User: Here is the target, a bacterial plasmid stabilization protein: MTANHLSNPAYRVELTRKAAKELKKIQREDRAVFEKIIACLRSLGDDPYMTGVKKLQGEEGYRARVGNYRILYTIDNGAVVVEVFRVGHRREVYRGL

And here is the starting nanobody: QWQLVESGGGLVQAGGSLRLSCTASGFIDDITGIGWYRQTAGNEREWVAFITVFVGETYADSVKGRFTISRDNAKNTVYLQMNSLKPEDTAVYYCAARDNGGYGGRNSKTYWGQGTPVTVSS

Computed backbone of the complex, before any changes:
Amino acid sequence: MTANHLSNPAYRVELTRKAAKELKKIQREDRAVFEKIIACLRSLGDDPYMTGVKKLQGEEGYRARVGNYRILYTIDNGAVVVEVFRVGHRREVYRGL
Amino acid sequence: QWQLVESGGGLVQAGGSLRLSCTASGFIDDITGIGWYRQTAGNEREWVAFITVFVGETYADSVKGRFTISRDNAKNTVYLQMNSLKPEDTAVYYCAARDNGGYGGRNSKTYWGQGTPVTVSS
Repeated sequence: MTANHLSNPAYRVELTRKAAKELKKIQREDRAVFEKIIACLRSLGDDPYMTGVKKLQGEEGYRARVGNYRILYTIDNGAVVVEVFRVGHRREVYRGL
Repeated sequence: QWQLVESGGGLVQAGGSLRLSCTASGFIDDITGIGWYRQTAGNEREWVAFITVFVGETYADSVKGRFTISRDNAKNTVYLQMNSLKPEDTAVYYCAARDNGGYGGRNSKTYWGQGTPVTVSS
């Protein structure tokens, strides 16, 4: 049997409380962007090193892009988890890093 | 203090079912996910199934369609219903909770239960 349809992600994706709050705000304010962000999170679960992500400069973690928005995350290979710690507009998301 | 306590493991024939339970006592400050890992002798622990606050239920490919994770908030308990069991499902199953420690998330911690053994005979 060859499964060429959707499968479970290789990594679990989890969000910090702050990232979850940020994502809820985006959901309320721009549903279309929210849905694109959710799709990106799903892709990160499949491969958190996928093309287009970048390692953060001077910090632990990575950044993925969704239009003008950014997803900041770390990878825990021991627990096989992608931990999203910020989700926000590129002008704001790096504040406090 | 707080603990995760697993139960429900045992010996079952291939094709059979078991239901694992994990009861949390106390509180974890900032839980973002709770679920199950498993481990066989001489190998690394692997994740099996998790409930996360914002992604929902996720399953490893090897158990998809056979295992179901669920939560009973009134009993502070997470369940793993394991159906159509195979000998390769034989392992010690560990309940695990993830606590990200608030802003930053880089110091996330995994809290582990003691493990409950499952043996699936052919």

How does it sit on the target?

Advisor: It has no reliable placement, so its contacts cannot be assigned. All structures and binding outcomes here are computed predictions, not experimental measurements. Numbering runs sequentially along each chain, without an antibody scheme, and substitutions are always in the binder.

User: Does the Gly105Ala variant outperform the starting design?

Advisor: No, predicted binding is on par. Alanine adds a methyl group and restricts the CDR3 backbone, but the placement stays uncertain.

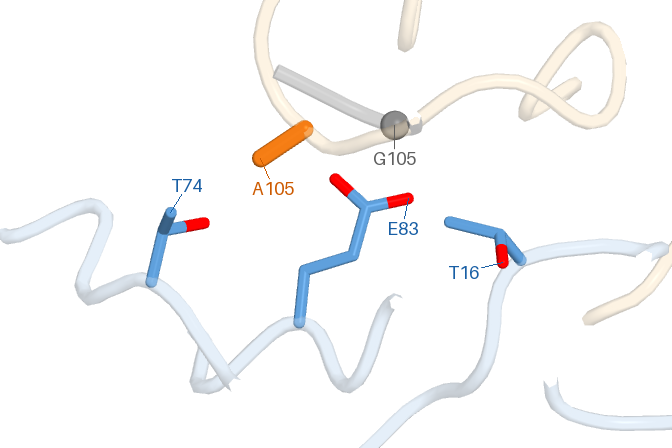
Gly105Ala is shown with the old side chain gray, the new one orange, and target Thr16, Thr74 and Glu83 blue. Here and below, any dashes link polar atoms that lie close in one sampled model; the description keeps to bonds found in a majority of the models.

User: What would you expect Arg98Tyr to do to binding?

Advisor: Weaken it, according to the prediction. CDR3 trades a positive charge for an aromatic ring, with no dependable contacts to explain the loss.

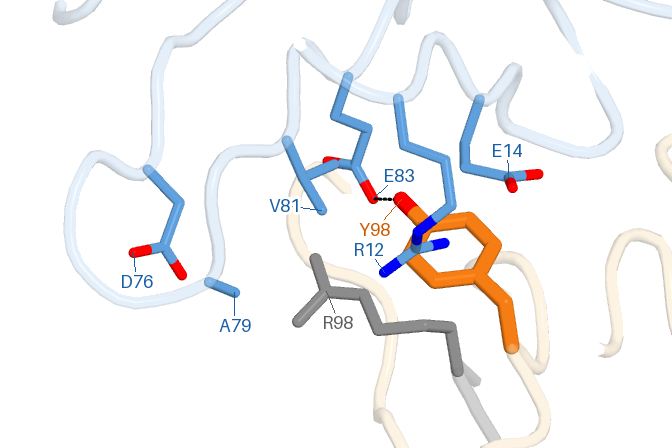
Arg98Tyr is shown with target residues including Arg12, Glu14 and Glu83.

User: Is Arg106Tyr likely to be harmful?

Advisor: Yes, it is predicted to be. The same exchange farther along CDR3 leaves the binder unplaced, so the cause is unclear.

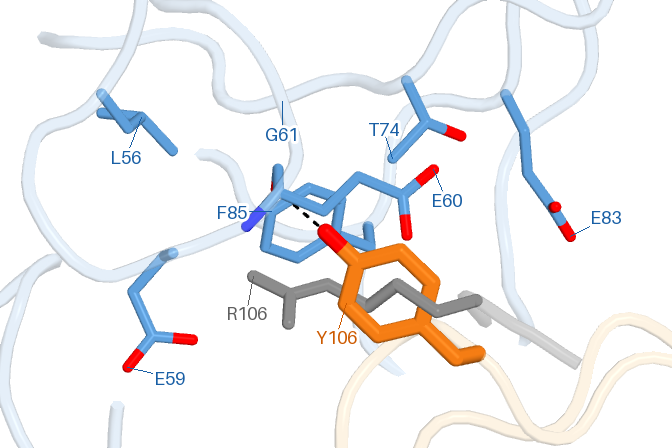
Arg106Tyr is shown with target residues including Glu59, Glu60 and Phe85.

User: Does Tyr103Trp leave binding intact?

Advisor: Yes, computed binding is essentially untouched. A larger aromatic side chain in CDR3 does not settle the pose.

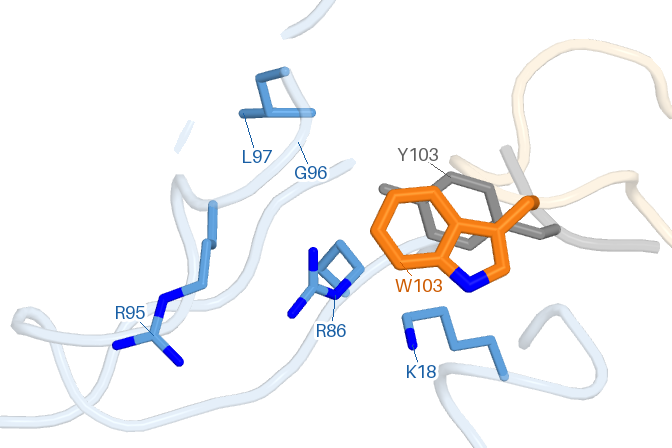
Tyr103Trp is shown with target residues including Lys18, Arg86 and Leu97.

User: Your verdict on Gly102Leu: tighter, looser or the same?

Advisor: About the same, as modelled. A flexible CDR3 position gains a hydrophobic side chain with no identifiable partner.

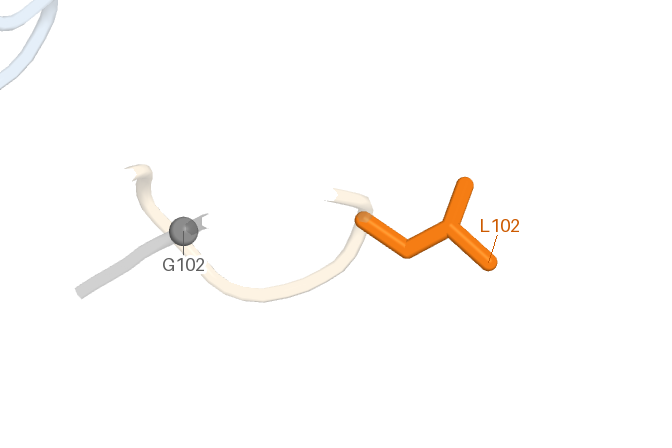
Gly102Leu is shown with the old binder laid onto the new pose and no target residue near enough to draw.

User: Is it correct that Val55Ala outperforms the current lead?

Advisor: No, predicted performance is similar. Trimming this hydrophobic CDR2 side chain leaves the placement unresolved.

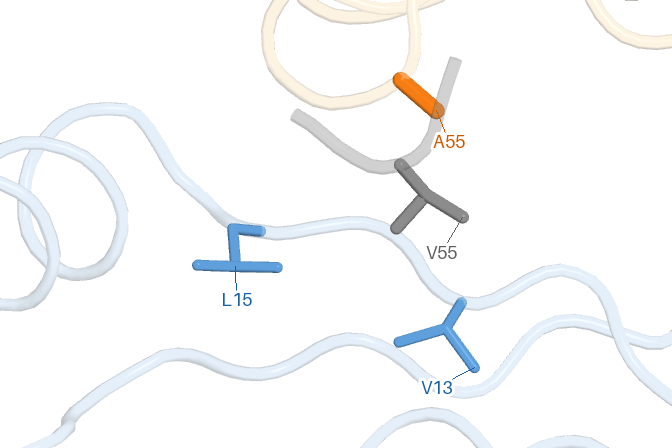
Val55Ala is shown with target Val13 and Leu15.

User: What should Tyr59Leu do to binding, if anything?

Advisor: Probably nothing, by the prediction. CDR2 loses a ring and a hydroxyl, and still no clear interface emerges.

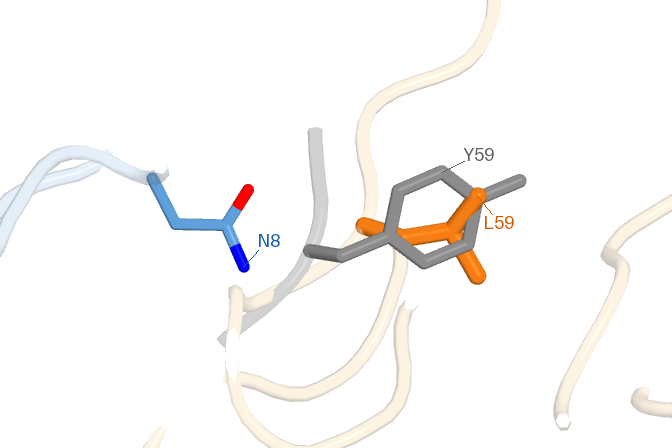
Tyr59Leu is shown with target Asn8.

User: Is Thr52Phe + Phe54Trp likely to hurt?

Advisor: Yes, modelled binding is weaker. Both substitutions enlarge CDR2 side chains, but neither can be blamed alone, and the pose remains uncertain. The starting design is still the current lead.

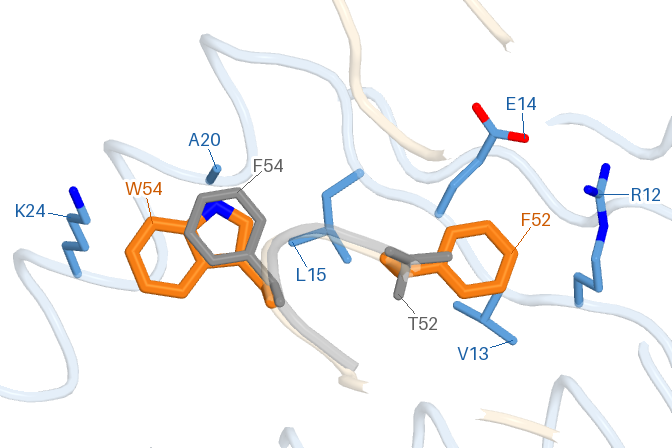
Thr52Phe + Phe54Trp is shown with target residues including Val13, Leu15, Ala20 and Lys24.

User: Does Asp30Asn preserve binding?

Advisor: Yes, and it greatly improves predicted binding, making this variant the current lead. The nanobody now has a well-defined placement, with its Asn30 in CDR1 resting against target Arg17.

Asparagine keeps roughly the shape of aspartate but drops the negative charge, which suggests that a compact, neutral side chain suits this spot. The contact alone does not explain the gain, since aspartate would ordinarily pair well with arginine.

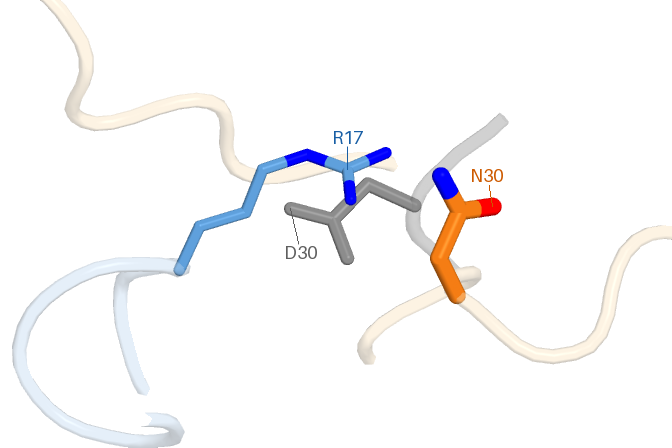
Asp30Asn is shown with target Arg17, the old binder laid onto the new pose.

User: Tighter, looser or the same with Asn30Trp?

Advisor: Far looser, in the prediction. Where asparagine lay against target Arg17, tryptophan leaves the whole binder without a reliable position. Its double ring may be too large for the site, and the binder keeps Asn30.

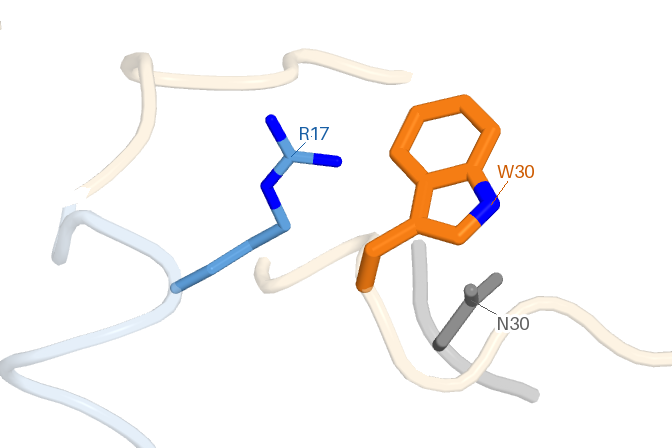
Asn30Trp is shown with target Arg17.

User: Does Asp99Lys outperform the current lead?

Advisor: No, it is predicted to underperform by a wide margin. Binder Asp99 in CDR3 forms a salt bridge with target Arg17, whereas lysine finds no lasting contact and the nanobody sits differently. Reversing the charge probably turns attraction into repulsion, so the aspartate stays.

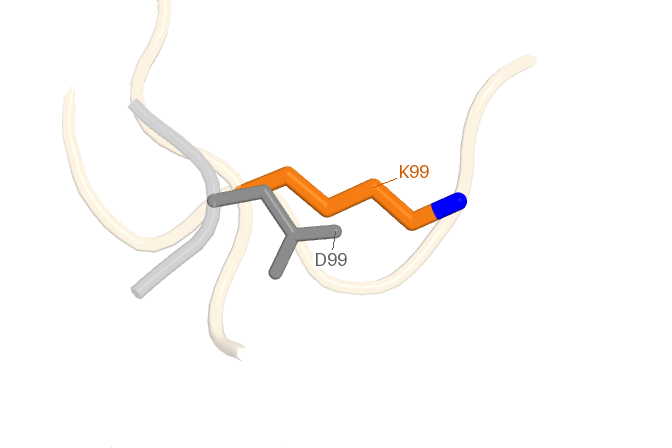
Asp99Lys is shown with the old binder laid onto the new pose and no target residue near enough to draw.

User: What would you expect from Asn100Val?

Advisor: Stronger predicted binding, and it becomes the current lead. Binder Asn100 in CDR3 makes hydrogen bonds to target Glu14 and Glu83. Valine gives those up, but still lies against target Glu14, Leu15 and Thr16, touches Glu83, and keeps the backbone-to-backbone hydrogen bond with Arg17.

Elsewhere, binder Thr32 gains a hydrogen bond to the backbone of target Leu15, while binder Tyr103 gains one to target Glu59 and meets target Phe85. A small nonpolar residue may let the surrounding loops settle better, outweighing the lost polar contacts.

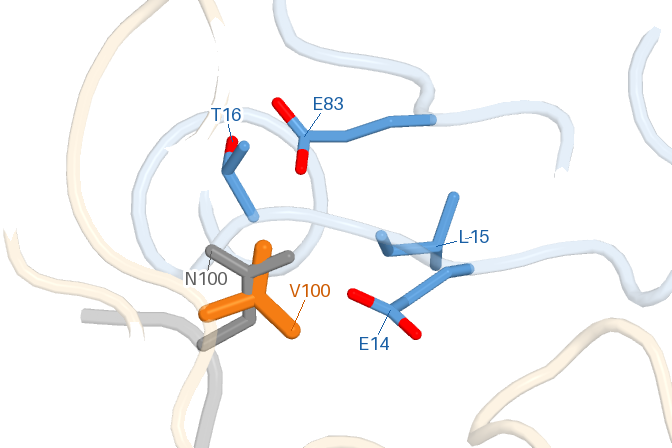
Asn100Val is shown with target Glu14, Leu15, Thr16 and Glu83.

User: Is Asn30Tyr + Thr52Phe likely to be harmful?

Advisor: Yes, computed binding is much worse. Binder Tyr30 still touches target Arg17. In CDR2, however, Thr52 hydrogen-bonds to the backbone of target Val13 and lies along Val13, Glu14 and Leu15. Phenylalanine has no hydroxyl for that bond and contacts target Arg12 and Glu14.

The binder's framework also loosens its hold: Tyr37 loses its hydrogen bond to target Arg12, and Trp47 loses target Tyr11 and Val80. New contacts from binder Thr32 to target Leu15 and binder Phe54 to target Ile38 do not compensate. Losing the threonine is a plausible cause, but neither substitution is isolated.

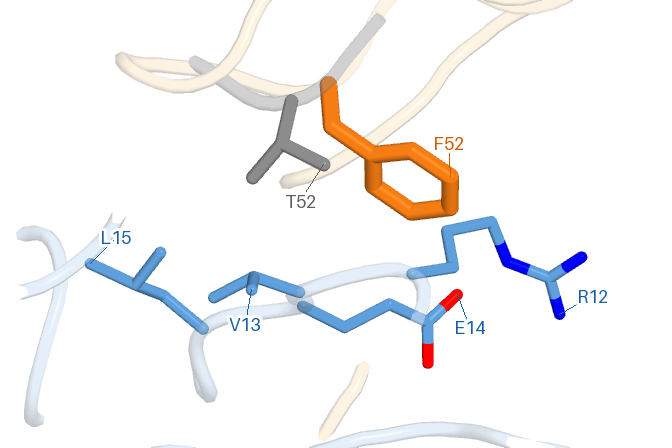
Thr52Phe is shown with target Arg12, Val13, Glu14 and Leu15.

User: Does Thr58Ser + Gly101Asp leave binding intact?

Advisor: Yes, and predicted binding improves, so both join the current lead. Binder position 58 in CDR2 only grazes target Tyr11, Arg12 and Val13 with either side chain. In CDR3, Gly101 merely brushes target Thr16 and Arg17, while aspartate lies against that arginine and forms a salt bridge.

Binder Arg98 also gains a salt bridge with target Glu83, and binder Thr32 and Tyr103 gain contact with target Leu15 and Leu97, respectively. Binder Val100 loses target Glu83, and binder Tyr103 its bond to target Glu59. A second acidic partner for target Arg17 seems the likeliest benefit, though the paired substitutions cannot be credited separately.

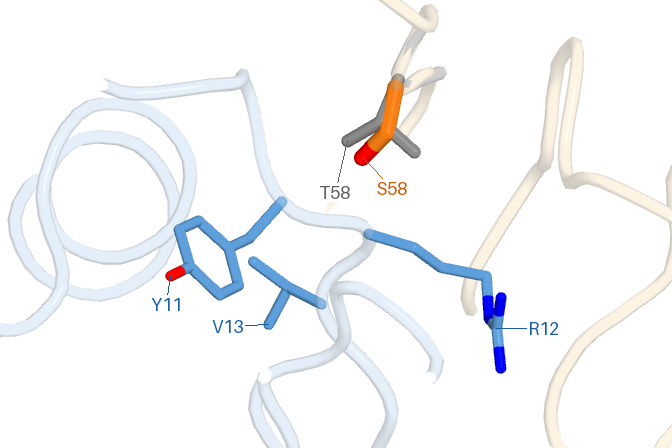
Thr58Ser is shown with target Tyr11, Arg12 and Val13.

User: What is the verdict on Val100Ala?

Advisor: About the same predicted binding, so valine stays. Alanine keeps the backbone bond with target Arg17 and the contacts with Glu14 and Thr16. It loses target Leu15, and binder Arg98 loses its bridge to target Glu83. Apparently this position does not need valine's extra bulk.

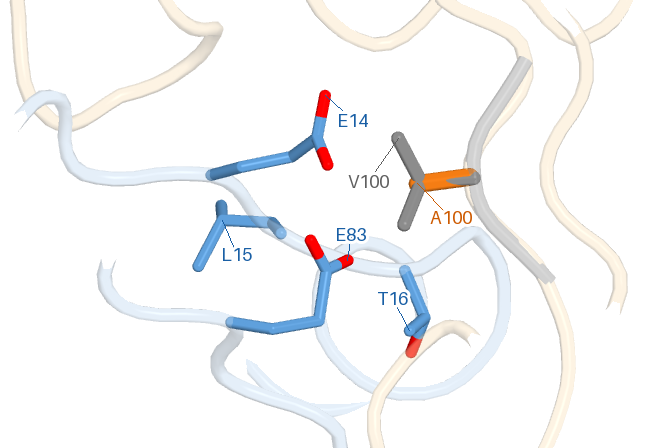
Val100Ala is shown with target Glu14, Leu15, Thr16 and Glu83.

User: Is it correct that Val55Leu beats the current lead?

Advisor: No, it is modelled to bind far more weakly. Binder Val55 nestles among target Val13, Leu15 and Leu41, its backbone hydrogen-bonded to target Arg42. Leucine keeps most of this but exchanges target Leu15 for Ile38.

Meanwhile, binder Thr52 loses its bond to target Val13 and its contact with Glu14, and binder Thr32 shifts its packing from target Leu15 to Arg17. The longer side chain probably displaces its neighbours, even though its hydrophobic character suits the patch.

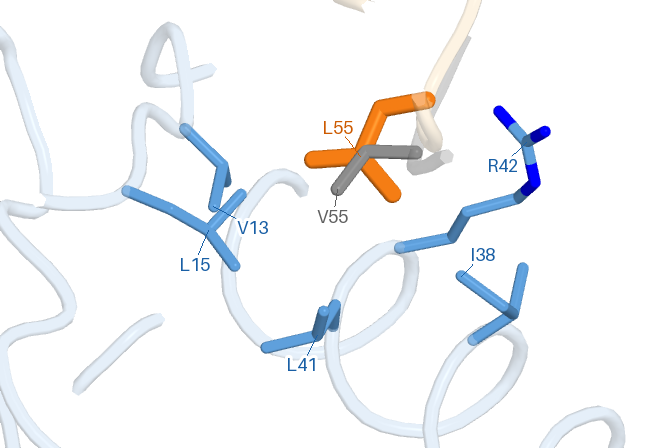
Val55Leu is shown with target Val13, Leu15, Ile38, Leu41 and Arg42.

User: What would Ser58Trp do to the strength of binding?

Advisor: Probably nothing, by the prediction, so serine stays. Where serine only skims the surface, tryptophan lies against target Arg12 and Val13 and hydrogen-bonds to the backbone of Tyr11. But in the binder's framework, Trp47 loses target Tyr11, and Asp61 loses its contact with target Pro9 and its bond to Ala10. The gains and losses seem to cancel.

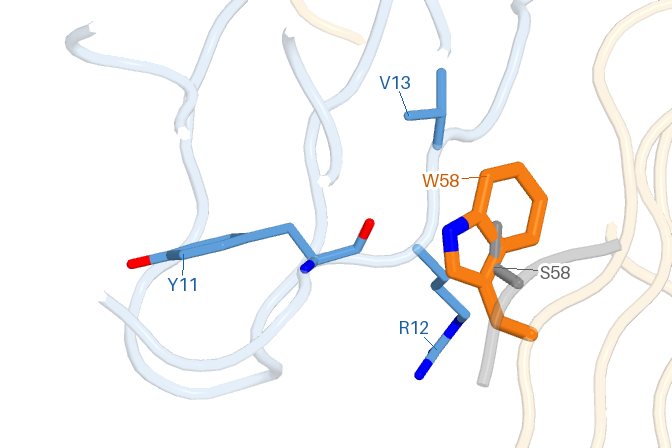
Ser58Trp is shown with target Tyr11, Arg12 and Val13.

User: Is Thr52Glu + Tyr59Arg likely to harm binding?

Advisor: Yes, the predicted loss is large. Glutamate at binder position 52 still touches target Leu15, but lacks threonine's bond to the Val13 backbone and its contact with Glu14. Binder position 59 hardly reaches target Ala10 either way. Binder Thr32 and Val55 also stop packing against target Leu15, as does binder Asp61 against target Ala10.

A longer, negative side chain beside target Glu14 is plausibly a poor fit, although the arginine may contribute too.

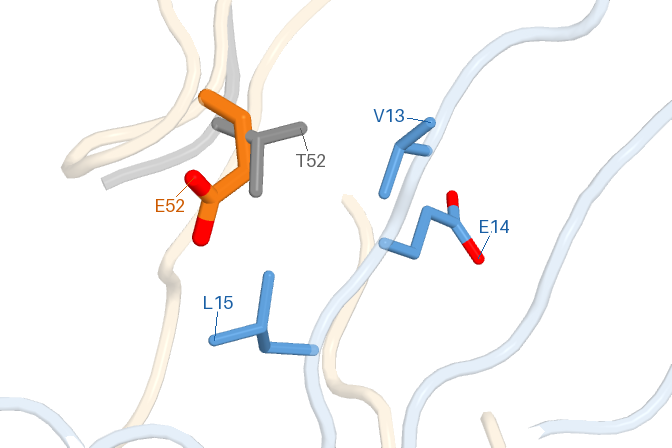
Thr52Glu is shown with target Val13, Glu14 and Leu15.

User: Which design ranks highest overall?

Advisor: The one carrying Asp30Asn + Thr58Ser + Asn100Val + Gly101Asp, which has a confidently modelled interface and far better predicted binding than the start: QWQLVESGGGLVQAGGSLRLSCTASGFIDNITGIGWYRQTAGNEREWVAFITVFVGESYADSVKGRFTISRDNAKNTVYLQMNSLKPEDTAVYYCAARDVDGYGGRNSKTYWGQGTPVTVSS

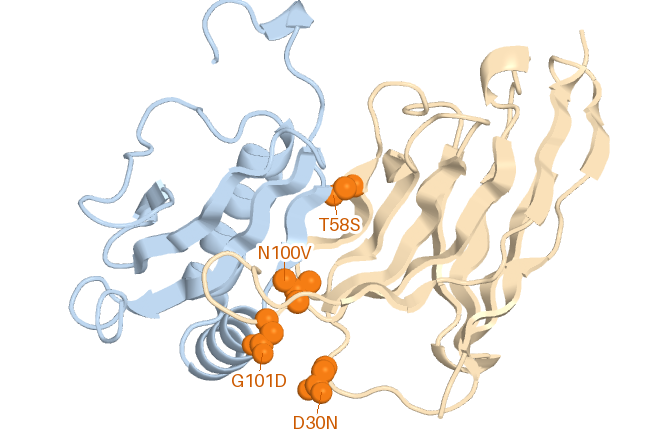
The whole complex is shown with the target pale blue, the binder pale orange, and side chains that differ from the start as orange spheres.

User: What does this target want from a binder?

Advisor: The predictions favor surrounding target Arg17 with a compact, neutral Asn30 and an acidic Asp99 from the binder, probably helped by Asp101. At binder position 100 they favor valine or alanine, with the backbone bonded to that same arginine.

Along target Val13 to Leu15, the binder's small, polar Thr32 and Thr52 bond to the backbone, and its Val55 fits the hydrophobic patch. The model also places binder Phe54 against target Leu23 and Phe34, binder Arg98 between target Glu14 and Glu83, and binder Tyr103 against target Phe85 and Leu97. Framework residues Tyr37, Trp47 and Asp61 hold the target's Pro9 to Arg12 stretch.

In the binder, the predictions disfavor aspartate or tryptophan at 30, tyrosine at 98 or 106, lysine at 99 and leucine at 55. Bulky or acidic replacements at 52 also look unfavorable, though they appear only in paired substitutions. Position 58 tolerates bulk, but its added contacts bring no predicted gain.